Client: My target is a cysteine-rich CPCC domain-containing protein from Bacillota: MNRYDAILLISKDEVMKLDRGERESIILNWWGIDNENPMFDRLPWELQQEIVNEEEPLADIMDKKYDHLLIEAIMTEFVGVRNDYLSKRASQILNKEMRVEGEAEILFACPCCQYQTLEERGQYYICPVCFWEDDGNNQAERYSGPNHMTLQEGKNNFSKFGAVTESLAKSIKLDVKHRYSKIG

My starting design is a 93-residue minibinder: SRLLEVGKLKARVFKKLRGESEEVKQKMYKLLVEALLEGNVQEIIEKVKESDFSEEIKEAAVEFLSLYDKDKGFLSDAELKQILQILNILIHQ

In silico complex, binder last:
């Protein structure tokens, strides 16, 4: 199966696991989307009209019609994710051996955790493994404004908590390290 | 609740930007990122008020930023990171 079909399958499975708070957060974060984003045109027409015409969802956020927006939003989280991870997840969901093929997007190493998670260096992309915000700094003792600590402090916190702060550790997905390659 | 009100105000900013030029959208997205990253929210509010944005856009942005500035603890770190990720996507598209 190609990467797109695998990511779609996995994203549908992820939507089924979301709790109410997670659904609400994603739906409201994306509610301002318009047709300049290609994902908007992939939504059912009725949902497109609701997003355009209403300042907020009309139905309970647990209504299955919002699953379409949640699926598209979650699909963005799999950019550059390894084919062997996608194969494993697709195989588990379908309960049979699946092989995902295609070229993964190129990712750069996070300076904090060394996982290859960043689409570009120095563009404030947030590493999904450790939650470091990449300002482009590679110097251990240099203070990072976005992270409110030095890079060395971020590395120490990752080693200790699994994220750049203890509070963020609970937000790290359990399988995130299997999604990406690590250097060093 | 407070989380729902924040979500509505944020969505309103994005919806008021709908139909604006990419230049106008990029200008607003970068101001929001600056406010959220640097914590100089009052300075950004003044920049928005003095800008050439439409009055509807100014009103929506100032409402969102004022709520954020009044109680910076109402967003969890994870919620703040999600907002920044969406803005980053929008800036780079």
């Amino acid at each position: 199966m190609n990467r797109y079909d695998a990511i779609l399958l996995i994203s549908k499975d992820e939507v089924m696991k979301l709790d109410r708070g997670e659904r609400e957060s994603i739906i409201l974060n994306w509610w301002g989307i318009d047709n300049e984003n290609p994902m908007f045109d992939r939504l059912p027409w009725e949902l497109q009209q609701e997003i355009v015409n209403e300042e907020e969802p009309l139905a309970d956020i647990m209504d299955k019609k919002y699953d379409h927006l949640l699926i598209e939003a979650i699909m963005t989280e799999f950019v550059g994710v390894r084919n062997d991870y996608l194969s494993k997840r697709a195989s588990q969901i379908l309960n049979k051996e699946m092989r995902v093929e295609g070229e993964a997007e190129i990712l750069f190493a996070c300076p904090c955790c060394q996982y290859q998670t960043l689409e570009e260096r120095g563009q404030y992309y947030i590493c999904p493994v450790c939650f470091w915000e990449d300002d482009g700094n590679n110097q251990a003792e240099r203070y990072s404004g976005p992270n409110h600590m030095t890079l060395q402090e971020g590395k120490n916190n990752f080693s200790k908590f699994g994220a750049v702060t203890e509070s963020l550790a609970k937000s790290i997905k359990l399988d995130v390290k299997h999604r990406y390659s690590k250097i060093g | 609740s407070r989380l729902l009100e924040v979500g509505k105000l944020k969505a309103r900013v994005f919806k008021k930007l709908r139909g604006e030029s990419e230049e106008v959208k990029q200008k607003m997205y970068k101001l929001l990122v600056e406010a959220l990253l640097e914590g100089n929210v009052q300075e950004i509010i003044e920049k928005v008020k003095e800008s050439d944005f439409s009055e509807e856009i100014k009103e929506a942005a100032v409402e969102f930023l004022s709520l954020y500035d009044k109680d910076k603890g109402f967003l969890s770190d994870a919620e703040l990171k999600q907002i920044l990720q969406i803005l980053n996507i929008l800036i780079h598209q």

Where does it sit?

Consultant: Binder helix 1 meets the target around L28 to G32 and the acidic E54 to E56 loop. Helix 5 covers target N29, W30, Q123 to I126, E133, S167 and L168, while helix 2 reaches target E36 and Y124. All structures and binding effects here come from computation, not measurement.

Client: Call the best design so far the reference. Binder L4, in helix 1, grazes target E24 and L28; H92, in helix 5, hydrogen-bonds to target Q123 and rests on Y125. How would L4→V + H92→F fare?

Consultant: Likely on par with the reference, which stays. V4 sits closer against target E24 and L28, while F92 only brushes Q123, so gain and loss may cancel.

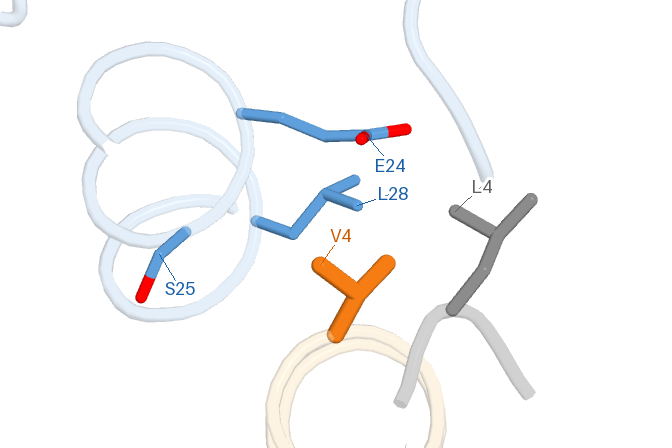
L4→V near target E24 and L28, with the old side chain gray, the new one orange and target residues blue. Here and below, any dashes link polar atoms that lie close in one sampled model; the text goes by what most predictions agree on, which may be fewer bonds.

Client: In helix 1, A11 lies against target W31; in helix 5, L84 skims target I126 and E133. Would A11→N + L84→K strengthen binding?

Consultant: Yes, predicted binding is far stronger, and this becomes the reference. N11 hydrogen-bonds to the target backbone at L28 and G32, and K84 forms a salt bridge with target E133. Both plausibly supply missing polar partners, though neither can take sole credit.

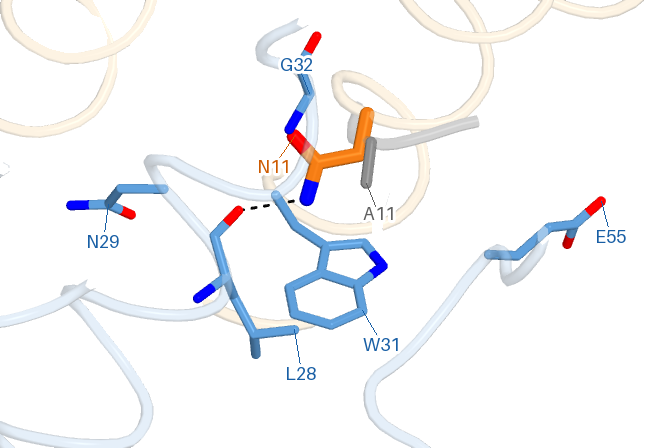
A11→N beside target L28, W31 and G32.

Client: D77, in helix 5, hydrogen-bonds to target S167 and touches L168. Is D77→K likely to hurt?

Consultant: Yes, it likely hurts greatly, so D77 stays. Lysine still touches target L168 but loses the bond, suggesting that S167 suits a short hydrogen-bond acceptor.

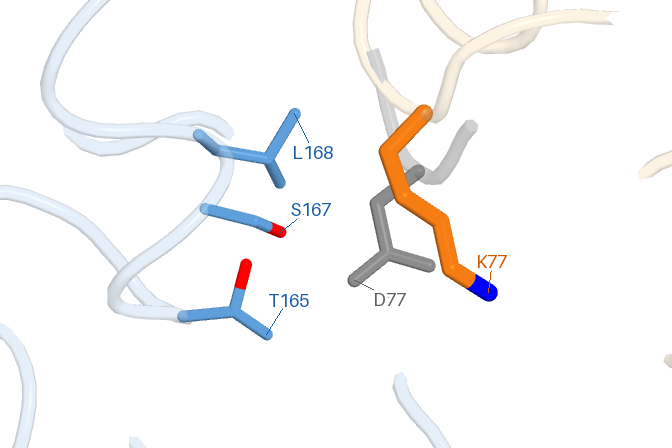
D77→K beside target T165, S167 and L168.

Client: In helix 1, K8 pairs with target E56, and F14 grazes target G32. What's the verdict on K8→T + F14→Y?

Consultant: Unfavorable: weaker predicted binding, so neither is kept. Y14 settles against target G32, but T8 loses the salt bridge and binder L90 loses contact with target G32 and I33. Either change could be responsible.

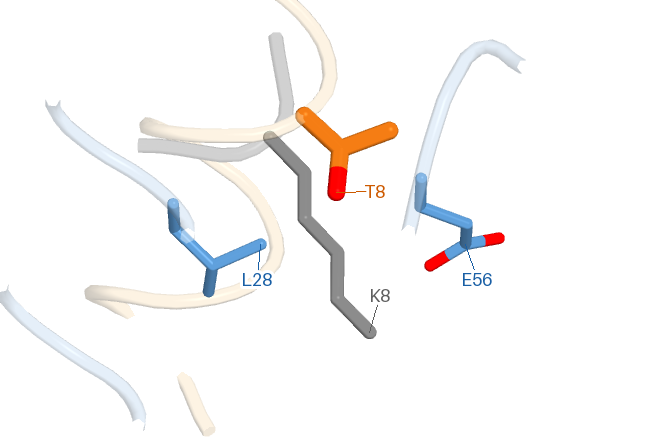
K8→T near target L28 and E56.

Client: In helix 5, I86 rests on target N29 and I89 on target W30. Does I86→L + I89→M weaken or strengthen binding?

Consultant: Neither; predicted binding is steady and the reference stands. Both keep their partners, which apparently tolerate different hydrophobic shapes.

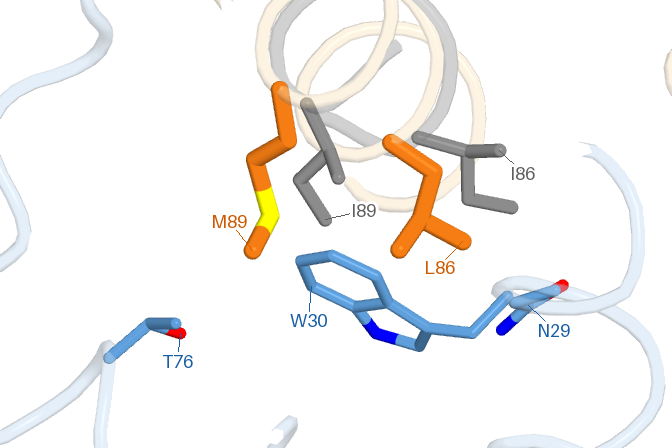
I86→L + I89→M beside target N29 and W30.

Client: L90, in helix 5, lies against target G32 and I33. Is the L90→N design worse than the reference?

Consultant: No, it's predicted to be far better and becomes the reference. N90 hydrogen-bonds to the backbone of target G32, while binder I89 gains contact with target N29, and binder Q93 with target E36. A small polar side chain probably suits this exposed loop backbone better than leucine.

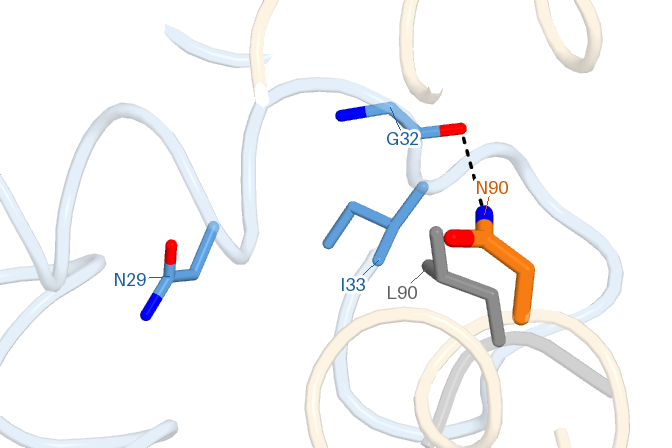
L90→N beside target N29, G32 and I33.

Client: R12, in helix 1, forms a salt bridge with target E55. How would R12→K fare?

Consultant: Likely on par, so R12 stays. Lysine hardly reaches target E55, suggesting that this bridge is dispensable, at least while the charge stays positive.

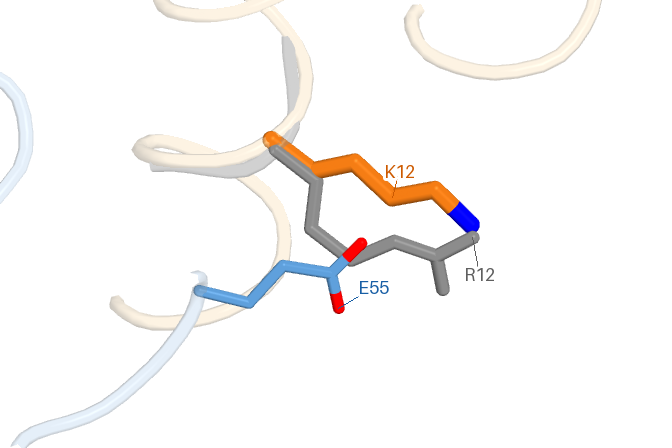
R12→K near target E55.

Client: K15, in helix 1, hydrogen-bonds to the target backbone at W31, I51 and E54; K25, in helix 2, pairs with target E36. Would K15→R + K25→F strengthen binding?

Consultant: No, it is expected to weaken sharply, and both are dropped. R15 trades target W31 for V52, and F25 finds no lasting partner. Lysine's compact tip may fit that cluster of carbonyls better, but the lost salt bridge could also matter.

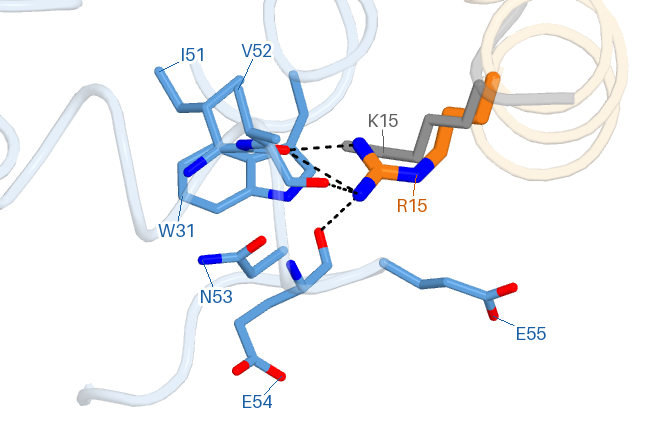
K15→R among target W31, I51, V52 and E54.

Client: In helix 5, K81 lies against target I126 and L168, pairs with E133 and bonds to F131's backbone. Binder H92 bonds to target Q123's backbone and touches Y125. Is K81→G + H92→W likely to hurt?

Consultant: Yes, it likely hurts severely, so the reference holds. The binder cannot be placed reliably, leaving new contacts unknown. Glycine removes a well-connected side chain and may loosen the helix, though tryptophan's bulk could contribute.

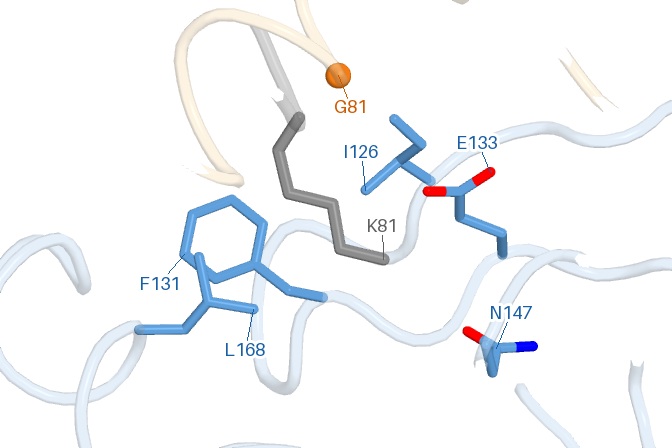
K81→G with target I126, F131, E133 and L168.

Client: K84, in helix 5, pairs with target E133. What's the verdict on K84→W?

Consultant: Unfavorable: weaker modelled binding, so K84 stays. W84 touches target Y124, I126 and E133 and adds hydrogen bonds, but the salt bridge goes, as does binder K10's bond to target N29. The contacts give no clear explanation; perhaps the large ring shifts the binder.

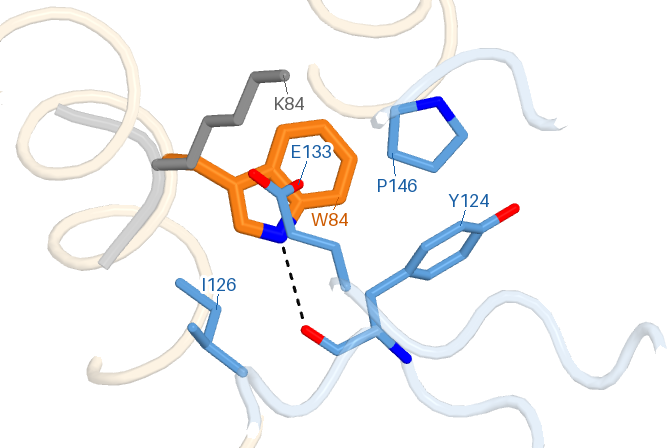
K84→W among target Y124, I126 and E133.

Client: V33, in helix 2, touches target Y124; I86, in helix 5, touches target N29. Does V33→Q + I86→S weaken or strengthen binding?

Consultant: It strengthens predicted binding, making this the reference. Both keep their partners, and binder Q82 gains hydrogen bonds to target S25 and N29. Polar side chains may suit these polar neighbors, but the two effects can't be separated.

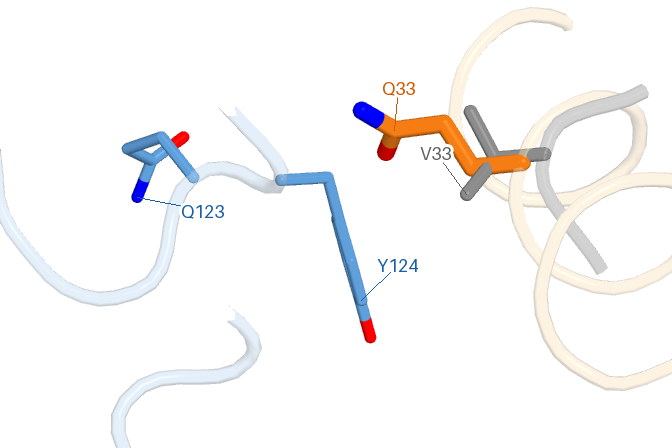
V33→Q beside target Q123 and Y124.

Client: In helix 5, Q82 makes those bonds and Q85 leans on target I126. Is the Q82→E + Q85→M design worse?

Consultant: No, they're predicted to be comparable, and the reference stays. E82 still bonds to target S25 and N29, and M85 still covers target I126, so similar lengths seem to do similar jobs.

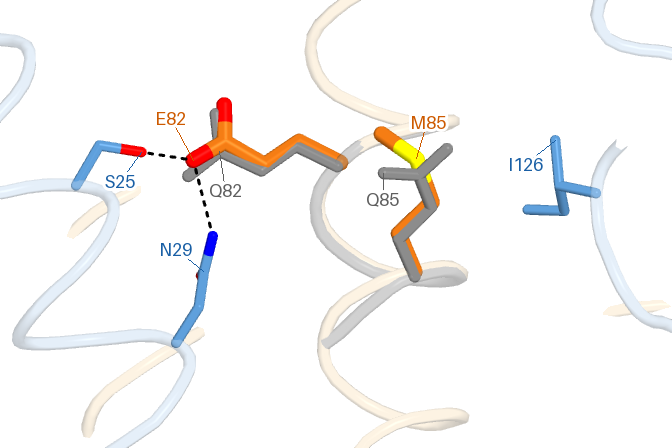
Q82→E + Q85→M with target S25, N29 and I126.

Client: R12, in helix 1, pairs with target E55; S86, in helix 5, touches target N29. How would R12→E + S86→K fare?

Consultant: Likely worse, so neither carries forward. E12 puts a negative charge beside target E55. K86 bonds to target N29, while binder Q82 loses its hydrogen bonds and binder K15 its bond to target W31. Repulsion, crowding or both could explain it.

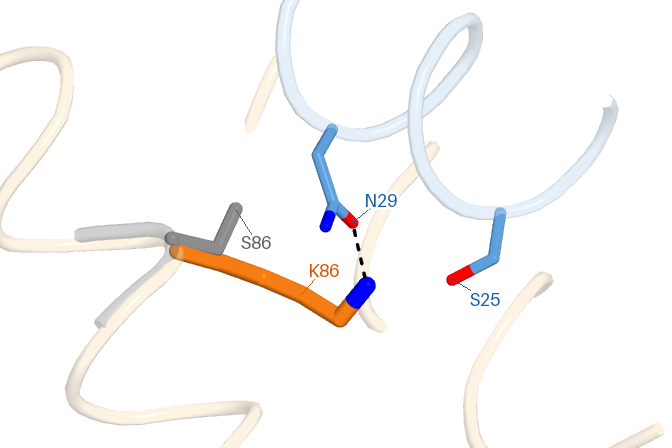
S86→K beside target S25 and N29.

Client: K10, in helix 1, bonds to target N29's backbone; K84, in helix 5, pairs with target E133. Would K10→A + K84→V strengthen binding?

Consultant: No, expected binding stays about the same, as does the reference. A10 has no stable contact, V84 rests on target I126, and binder N90 loses its bond to target G32. New packing may compensate, or those polar links may be less important than they look.

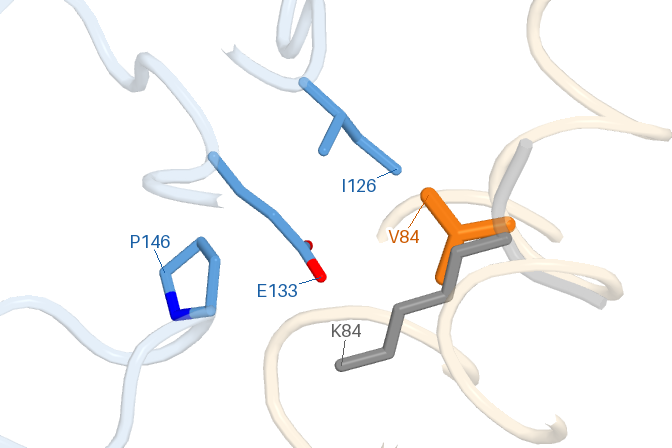
K84→V near target I126, E133 and P146.

Client: Q33, in helix 2, touches target Y124; I89, in helix 5, touches target N29 and W30. Is Q33→R + I89→V likely to hurt?

Consultant: No, the predicted interaction holds level, and the reference remains. R33 adds a bond to target Q123's backbone and V89 keeps target W30. Binder Q82 loses its hydrogen bonds, possibly offsetting the gain.

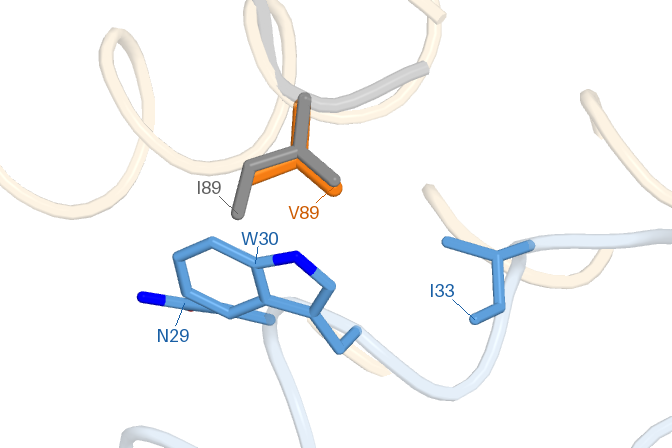
I89→V beside target N29, W30 and I33.

Client: L3, in helix 1, only brushes target L28. Is the L3→R design worse?

Consultant: No, computed binding is comparable, so L3 stays. R3 hydrogen-bonds to target S25 and N29, perhaps only replacing bonds to water.

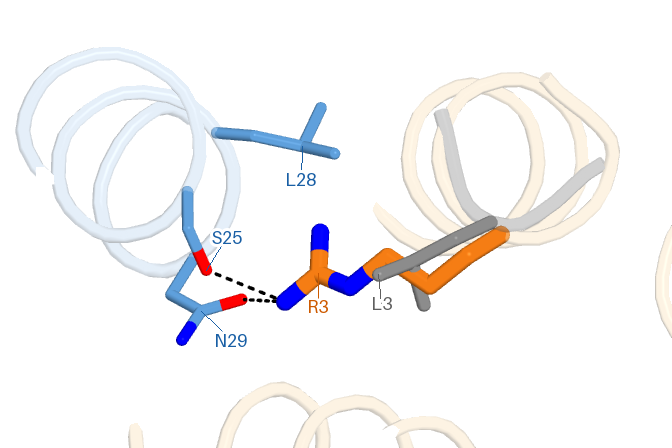
L3→R near target S25, L28 and N29.

Client: Which design comes out best overall?

Consultant: The one carrying A11→N + V33→Q + L84→K + I86→S + L90→N, predicted to bind far better than the start, with a confidently modelled interface: SRLLEVGKLKNRVFKKLRGESEEVKQKMYKLLQEALLEGNVQEIIEKVKESDFSEEIKEAAVEFLSLYDKDKGFLSDAELKQIKQSLNINIHQ

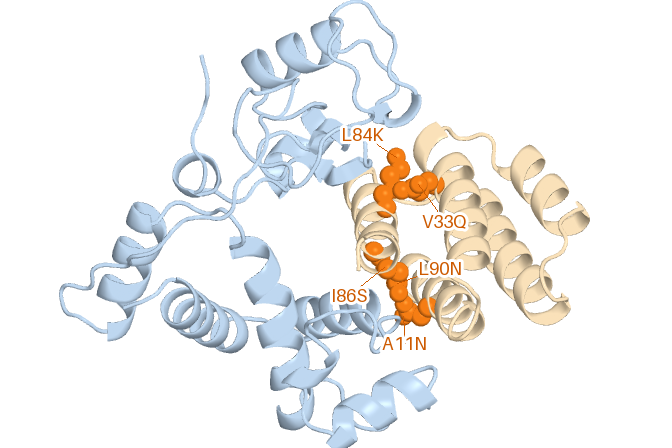
The whole final complex, with the target pale blue, the binder pale orange and side chains that differ from the start as orange spheres.

Client: So what does this target want from a binder?

Consultant: The predictions favor polar side chains that meet its exposed backbone: binder N11 and N90 around target G32, and binder K15 at target W31, I51 and E54. They also favor binder D77 at target S167, K81 at target E133, K8 at target E56, and the polar pair Q33 and S86. Of these, only N90 and D77 are supported by single changes. Binder position 89 accepts several hydrophobic side chains against target W30.

On the binder, avoid lysine at 77 and tryptophan at 84. Paired changes also cast doubt on glycine at 81, arginine at 15, an acid at 12 and lysine at 86. Extra contacts alone do not promise stronger predicted binding.